Substitutions in a minibinder against a fungal enoyl reductase domain protein

The starting design is an 81-residue minibinder with three helices and an N-terminal loop, modelled against an enoyl reductase (ER) domain-containing protein from Aspergillaceae. All structures and binding outcomes described here are computed, and none has been measured.

The target sequence is: MSTPLIPRIQIAAVIRSTSTTVPAKVGIKSNRPVPTPGKGEILVKLEFSGVCHSDLHSIRGDTPMLTDVAGHEGVGKVVRVGPKVDEKQWMGTRVGIRWLYSSCRQCEICEINHTACPYQKNAGANVPGTFQQYIVSPALHVTKIPEQLSPASAAPLLCAGIAMYSSIMKTKTRPGDYLAILGAGGGLGHMGVQIAAKKGLKVIAIDSGDKKKQLCLSLGAMEFLDYREVNIVQAVKAKTTFGVHAVICTANGERAYEQSMQMLRPFGTLVCVGIPNKPFKLPATPFDMIVKGLTIVGNSAGTADEMNEMLAMAVAGDVKAHIDIFELDDINDVLDRLERSEIDGRVVLRIPQ

The starting binder sequence is: SDYDDYSDTYDLDNEDEVSALKEWITLRVLAYFAELTEDELRRYLARLFARFGVDKNPAIRKRIFDHVWREVQEKMERLRR

Predicted complex (target, then binder):
């Protein structure tokens, strides 16, 4: 097979404005330079990129950006290698580009977990993201995508899949334990329902609306609670007697975190995943923490080993993103739908070839 | 998700809300950058100030910028040691 001709310029979705009146919008530009990979780097021709709420937050201006191209769930093939990269090993390999674009790999934090490296670089924040045809990445930090996975299905696993897999591991739950997931019908939550159910957990899915109810039950949730129709804390206690063993909160509001704390049984764990859109303090008192022996832990993405374990589950058919595919040109409509909460599961953009 | 019970606007005449916005911005900047120049911070904050209407209030803009820049400088100093 021949190496594809690499153009000098490319198509990208670019943030259009920094003015005071701009909604979350991007413009399609066809004149962006294609970067050249340096030492230890690869050039990836992207096939698909997932879209999530963190992309909306970045484009809207809620999250800092030093680049004008968002996106952090990119899947594509290596089409060029830089110096010191083995061409035979890498050319034509399908890889994933994640939020954690690079870490320093030598600080004390990296010895524990790269996801909290204080020197990390992030796709769509301080380096150009995946809403473009060609991206350069350090070879060491990409995820190799199993050939058995379609690239469109793999894209959401790079963000939502790994985050929920790692979050479930942090619950330290055992088969038969109760797990509540807030936001269970959303992009993060529906991945978590599948992973948790396959691991034998009794999943109580919490979200709203009939579509999300049917989705969560079909994915293996034991129960669905609509927070707009019932008092979910009372309902959880009635079904579990002592509360749940763990909660994963993917919602971003203070009320959701309050309810999360109230659902826990003694020695239970809250995993914080949903990033608040304004600061608030977790509603936990030292008395409650001491008397009930609670654990509260944060999670962002996951380790490379956790990624490989989660991808093996995906190859086995144990977890699959519920996706809708749009074209890159549709990105503004997609962002509007995300803002209005009109997406069930995940959106994936097809990148023009 | 649909599970949402917050407001993304701030009343700049309310001191508690100004303080909350300042804290929010500070946490986001510190979370994403190990190193940042003053010009880079100004470019980022211009978008964020526009998003929340801060750019039309010079006193609040200066107050938030100065706080964030000081926190960034302190973080960068700690990381360099």
């Amino acid at each position: 097979m021949s190496t594809p001709l690499i153009p000098r310029i490319q198509i990208a979705a670019v943030i259009r404005s920094t003015s005071t009146t701009v909604p979350a919008k991007v413009g399609i530009k066809s004149n962006r330079p294609v970067p050249t990979p340096g030492k230890g780097e690869i050039l990836v021709k992207l096939e698909f990129s997932g879209v999530c709420h963190s992309d909306l937050h970045s484009i809207r201006g809620d999250t800092p950006m030093l680049t004008d191209v968002a996106g952090h769930e990119g899947v594509g093939k290596v089409v060029r290698v830089g110096p010191k990269v083995d061409e035979k090993q890498w050319m034509g390999t399908r890889v994933g580009i994640r939020w954690l674009y690079s870490s320093c790999r030598q600080c004390e934090i990296c010895e524990i977990n790269h996801t909290a490296c204080p020197y990390q670089k992030n796709a769509g924040a301080n380096v150009p993201g995946t809403f473009q045809q060609y991206i350069v990445s350090p070879a060491l930090h990409v995820t190799k995508i199993p050939e058995q996975l379609s690239p469109a299905s793999a894209a959401p696993l790079l963000c939502a899949g790994i985050a929920m897999y790692s979050s479930i591991m942090k619950t330290k739950t055992r088969p038969g334990d109760y797990l509540a997931i807030l936001g269970a019908g959303g992009g993060l939550g529906h991945m978590g329902v599948q992973i948790a159910a396959k691991k034998g957990l009794k999943v109580i899915a919490i979200d709203s609306g009939d579509k999300k109810k049917q989705l969560c039950l079909s994915l293996g949730a034991m129960e669905f609670l609509d927070y707009r129709e019932v008092n979910i804390v009372q309902a959880v206690k009635a079904k579990t007697t002592f509360g749940v063993h763990a909660v994963i909160c993917t919602a971003n509001g203070e009320r959701a975190y309050e309810q999360s704390m109230q659902m826990l049984r003694p020695f239970g764990t809250l995993v914080c995943v949903g990033i608040p859109n304004k600061p608030f303090k977790l509603p936990a008192t030292p008395f409650d923490m001491i008397v009930k022996g609670l654990t509260i832990v944060g999670n962002s993405a996951g380790t490379a080993d956790e990624m490989n374990e989660m991808l093996a589950m995906a190859v086995a058919g144990d977890v699959k993103a519920h996706i809708d595919i749009f074209e890159l040109d549709d990105i503004n409509d997609v962002l509007d739908r995300l803002e209005r909460s009109e997406i069930d599961g995940r959106v994936v953009l097809r990148i023009p070839q | 998700s649909d599970y949402d019970d917050y407001s993304d606007t701030y009343d700049l005449d309310n001191e508690d809300e100004v303080s909350a916005l300042k804290e929010w911005i500070t946490l986001r900047v510190l979370a994403y950058f190990a190193e940042l120049t003053e010009d880079e911070l100004r470019r980022y904050l211009a978008r964020l100030f526009a998003r929340f209407g801060v750019d039309k209030n010079p006193a609040i803009r200066k107050r938030i910028f100065d706080h964030v820049w000081r926190e960034v400088q302190e973080k960068m100093e700690r990381l360099r040691r």

In the binder's N-terminal loop, Tyr3 lies among target Leu182, Tyr227, Ala251 and Ala256. From the first helix, Trp24 rests on target Asn277, Lys278 and Pro279. Binder Tyr32, Phe33 and Tyr44 gather around a target loop bearing Thr63, Pro64 and Leu66. On the binder's second helix, Arg47 hydrogen bonds to the backbone of target Ile59, and Arg51 forms a salt bridge with target Asp62. Leu79, on the third helix, meets target Pro118 and Tyr119. Each trial is compared with its parent, the best design up to that point.

Trial 1 changes tyrosine 32 to leucine, alanine 50 to valine and aspartate 55 to leucine. The variant is expected to bind about as well as the parent. In the parent, Tyr32 lies against target Thr63, Pro64 and Trp99, Ala50 meets target Thr20, and the loop residue Asp55 has no consistent partner. The variant cannot be placed reliably on the target, so its contacts offer no explanation. The parent is kept.

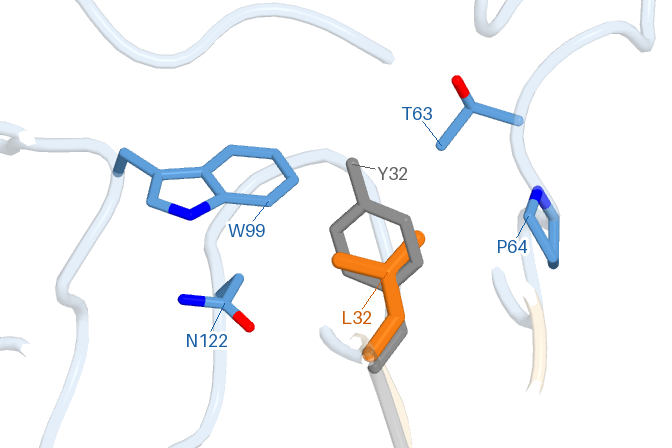
Tyrosine 32 to leucine near target Thr63, Pro64 and Trp99, with the old side chain in gray, the new one in orange and target residues in blue. Here and below, any dashes link polar atoms that lie close in one sampled model; the discussion ignores those that don't recur across predictions.

Trial 2 changes arginine 28 to leucine in the first helix, and the substitution is computed to be favorable. Arg28 donates a hydrogen bond to the backbone of target Pro276, whereas Leu28 settles against target Thr63 and Pro64. Binder Trp24 also loses its hydrogen bond to target Asn277, and binder Tyr32 its contact with target Thr63. Covering the proline ring and threonine methyl group with a nonpolar side chain is apparently worth more than these losses, perhaps because no charge has to be drawn out of water. Leu28 is carried forward.

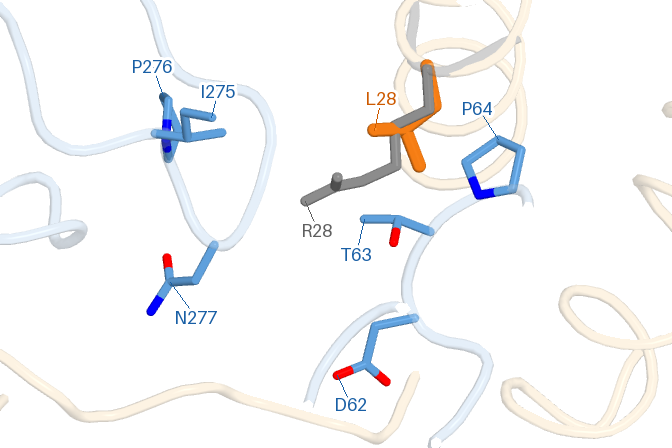
Arginine 28 to leucine, with target Thr63, Pro64, Pro276 and Asn277.

Trial 3 combines serine 1 to phenylalanine, tyrosine 6 to phenylalanine and phenylalanine 52 to isoleucine. The set is computed to be neutral. Phe1 only grazes target Ser341, and position 52 has no lasting contact in either form. Binder Tyr6 touches target His57, Asn252 and Asn277, of which Phe6 keeps only Asn277. The new nonpolar groups seem to find little to cover, and the parent stands.

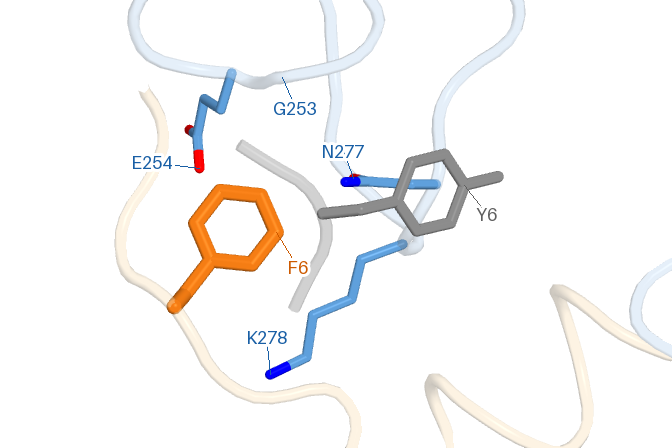
Tyrosine 6 to phenylalanine near target Gly253, Asn277 and Lys278, with the old binder laid onto the new pose.

Trial 4 alters the second helix with leucine 48 to valine, alanine 50 to valine and arginine 51 to valine. Predicted binding is essentially unchanged. Val48 gives up the leucine's contact with target Asp62, while Val50 still meets target Thr20. Val51 rests on target Gly61 and Asp62 but cannot form the salt bridge. Binder Arg51 also sits close to the positive charge of target Arg60, so its removal may take away an attraction and a repulsion together. None of these valines is retained.

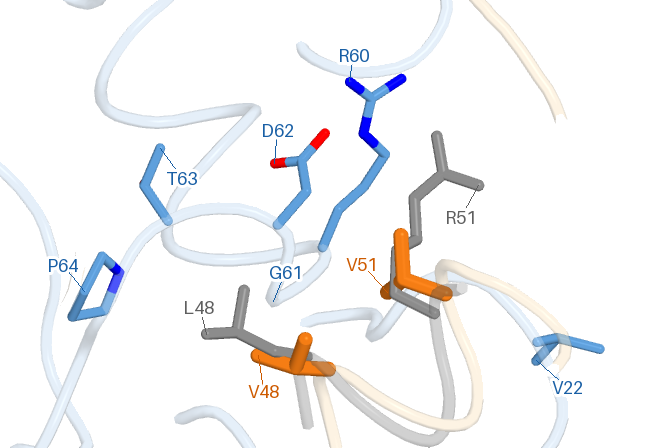
Arginine 51 to valine and leucine 48 to valine, beside target Arg60, Gly61 and Asp62.

Trial 5 changes aspartate 5 to serine, arginine 47 to tyrosine and leucine 79 to phenylalanine. The result is expected to be a weaker binder. In the parent, the backbone of Asp5 bonds to target Asn277, Arg47 lies on target Ile15 and bonds to the backbone of Ser58 and Ile59, and Leu79 meets target Pro118 and Tyr119. No dependable pose emerges for the variant. Loss of the arginine's hydrogen bonds is a plausible cause, but the substitutions cannot be separated, and all are discarded.

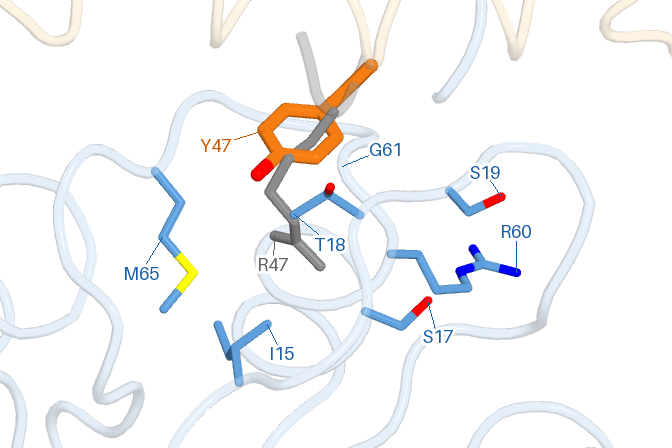
Arginine 47 to tyrosine, with target Ile15, Thr18, Arg60 and Gly61.

Trial 6 pairs aspartate 4 to phenylalanine with leucine 48 to methionine. Together they are computed to be favorable. In the N-terminal loop, Asp4 hardly reaches target Asn252, but Phe4 fits against target Gly183, Thr250 and Ala251. Nearby, binder Asp5 gains a backbone hydrogen bond to target Asn252, and binder Tyr6 a contact with target His53. Met48 only brushes target Gly61 and Asp62. A ring lying on small residues could seat the loop better, although the pairing leaves the credit undivided. Both substitutions enter the parent.

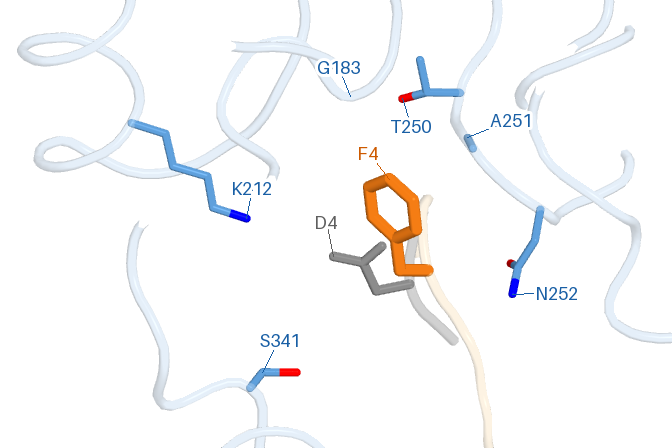
Aspartate 4 to phenylalanine, with target Gly183, Thr250, Ala251 and Asn252.

Trial 7 makes three substitutions, tyrosine 32 to phenylalanine, phenylalanine 33 to asparagine and arginine 47 to lysine. Their computed effect is negligible. Phe32 keeps target Trp99 but leaves Pro64 and Ala125, and Asn33 loses the ring's contacts with target Pro64 and Leu66. Lys47 partly imitates arginine, lying on target Ile15 and bonding to the backbone of Ser58. The contacts do not explain why the lost packing costs so little. The parent remains.

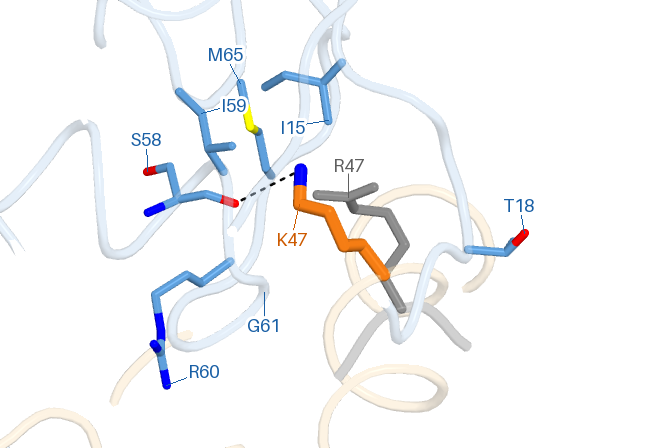
Arginine 47 to lysine, with target Ile15, Ser58, Ile59 and Gly61.

Trial 8 changes aspartate 5 to glutamate, tyrosine 44 to isoleucine and arginine 47 to glycine. This variant is expected to be a stronger binder. Ile44, on the second helix, covers target Pro64 and Leu66 as the tyrosine does, and binder Tyr32 regains target Thr63. Glu5 keeps the backbone bond to target Asn277 but loses that to Asn252, while Gly47 forfeits the arginine's contacts. A compact aliphatic side chain may suit the proline and leucine better than a phenol, but the contacts alone do not account for the gain. All three substitutions are carried forward.

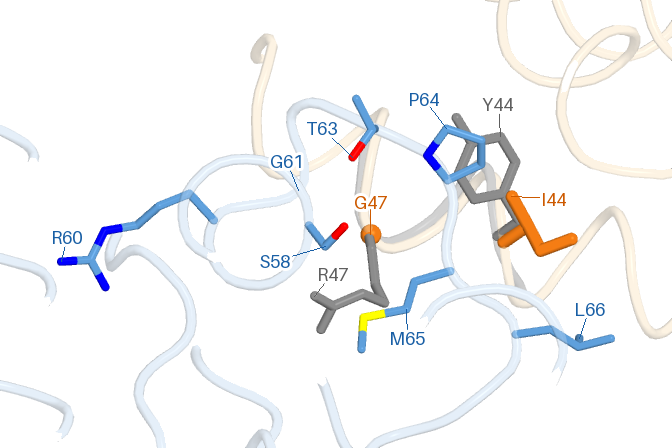
Tyrosine 44 to isoleucine and arginine 47 to glycine, with target Ser58, Gly61, Pro64 and Leu66.

Trial 9, serine 7 to aspartate in the N-terminal loop, is computed to be neither favorable nor unfavorable. Both side chains merely skim target Asn277 and Lys278, and the carboxylate forms no salt bridge with the lysine, probably remaining in water. Elsewhere binder Tyr3 gains contacts while Phe4 and Trp24 lose some. Ser7 stays.

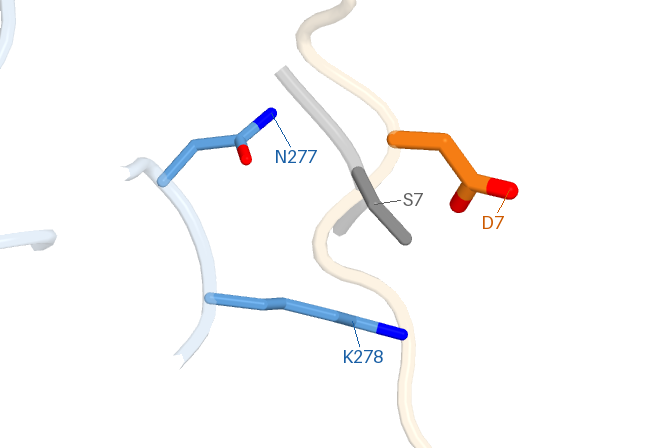
Serine 7 to aspartate, beside target Asn277 and Lys278.

Trial 10 brings together phenylalanine 4 to asparagine, isoleucine 44 to valine and alanine 50 to tyrosine. Binding is expected to be much like the parent's. Asn4 loses the packing against target Thr250 and Ala251, Val44 still covers target Pro64 and Leu66, and Tyr50 reaches target Pro23. Either the new contact offsets the loss, or the ring at position 4 matters less than its fit suggests. The parent is unchanged.

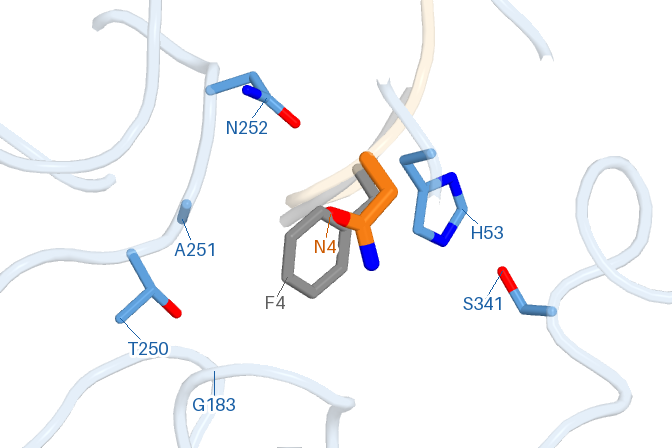
Phenylalanine 4 to asparagine, with target Thr250, Ala251, Asn252 and Ser341.

Trial 11 changes phenylalanine 33 to glutamate, in the loop after the first helix, and is computed to be unfavorable. Phe33 spans target Pro64, Leu66 and Asn126. Glu33 hydrogen bonds to Asn126 but abandons the two nonpolar residues, and binder Tyr32 loses its backbone bond to the same asparagine. Because neutral Asn33 is tolerated among the substitutions of trial 7, the penalty may owe more to a charge beside a hydrophobic patch than to loss of the ring. Phe33 is kept.

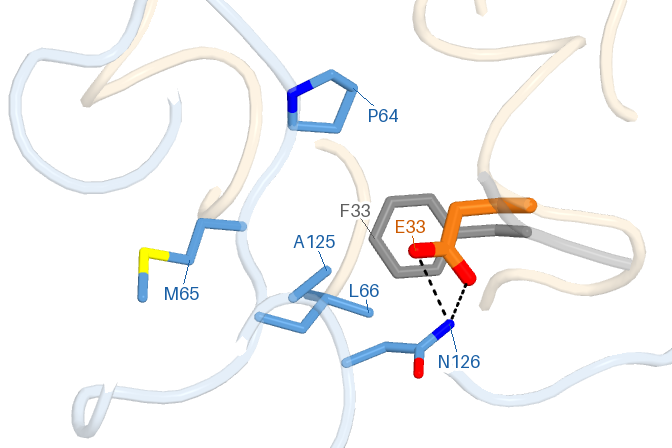
Phenylalanine 33 to glutamate, with target Pro64, Leu66 and Asn126.

Trial 12 changes tyrosine 32 to glutamine at the end of the first helix, with no appreciable change in predicted binding. Gln32 no longer touches target Thr63 but still lies along Pro64, Trp99 and Ala125, and it hydrogen bonds to target Asn122 and Asn126. This mixed surface appears to accept an amide as readily as a ring. The parent retains Tyr32.

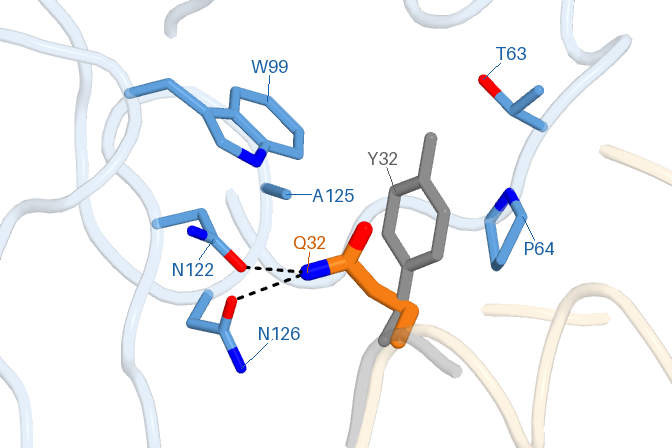
Tyrosine 32 to glutamine, with target Pro64, Trp99, Asn122 and Asn126.

Trial 13 changes glycine 47 to arginine, giving what is expected to be a stronger binder. Gly47 scarcely meets target Gly61, whereas Arg47 again lies on target Ile15 and bonds to the backbone of Ser58 and Ile59. Carbonyl groups near the end of a helix are good partners for a guanidinium group. This isolated substitution suggests that trial 8 improves in spite of its glycine, and that a favorable set can conceal an unfavorable member. Arg47 is carried forward.

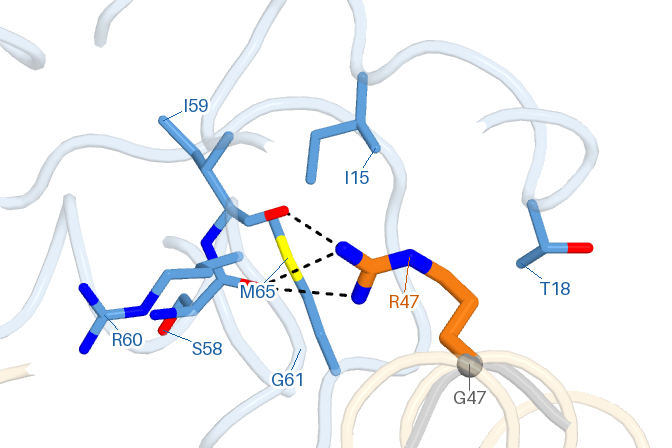
Glycine 47 to arginine, with target Ile15, Ser58 and Ile59.

Trial 14 pairs valine 29 to glutamate in the first helix with phenylalanine 52 to tyrosine in the second. The pair is computed to be unfavorable. Glu29 touches target Pro64 as the valine does, and Tyr52 stays against target Asp62 while adding a hydrogen bond to its backbone. Binder Tyr32 loses target Thr63. A carboxylate against the proline, near the acidic Asp62, is the likelier liability, though neither substitution is tested alone. Both are dropped.

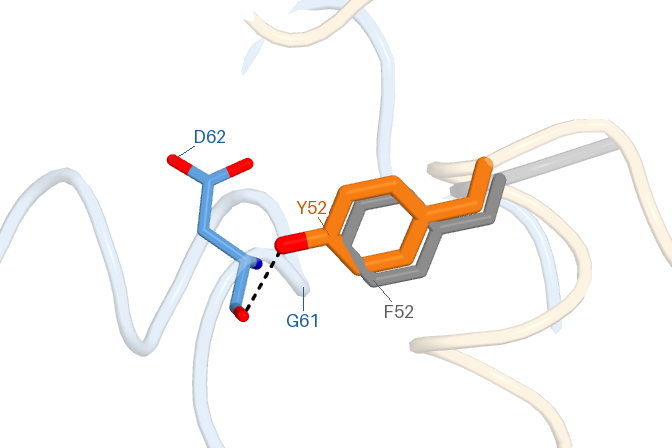
Phenylalanine 52 to tyrosine, beside target Gly61 and Asp62.

The best design is that of trial 13, which is expected to be a far stronger binder than the start and has a confidently predicted interface. It differs from the start by Phe4, Glu5, Leu28, Ile44 and Met48.

Its sequence is: SDYFEYSDTYDLDNEDEVSALKEWITLLVLAYFAELTEDELRRILARMFARFGVDKNPAIRKRIFDHVWREVQEKMERLRR

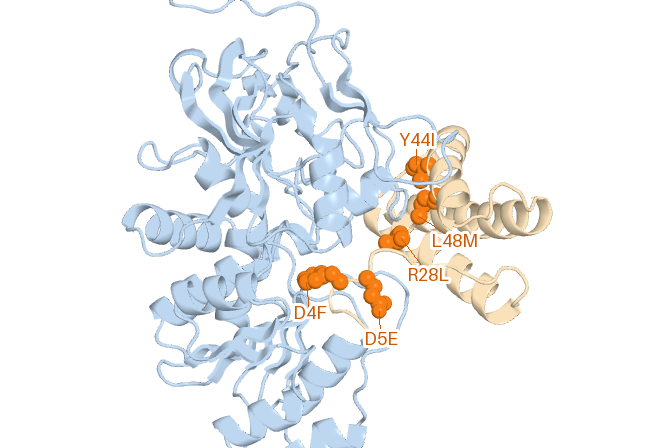
The whole final complex, with the target in pale blue, the binder in pale orange and side chains that differ from the start as orange spheres.

The predictions favor a nonpolar cover over target Thr63, Pro64 and Leu66, supplied by binder Leu28, Val29, Phe33, Ile44 and Met48, with direct evidence for positions 28 and 33. They also favor arginine at binder position 47, long enough to cross target Ile15 and donate hydrogen bonds to the backbone of Ser58 and Ile59. Binder position 32 accepts tyrosine or glutamine against target Trp99. The binder's aromatic Tyr3, Phe4, Tyr6 and Trp24 extend the interface, although Tyr3 and Trp24 are never varied and the other two can be replaced within neutral sets. The predictions offer little reward for the substitutions tried at binder positions 1, 7 and 50. They argue against removing the side chain at position 47, and against placing charged residues in the ring of side chains around target Pro64.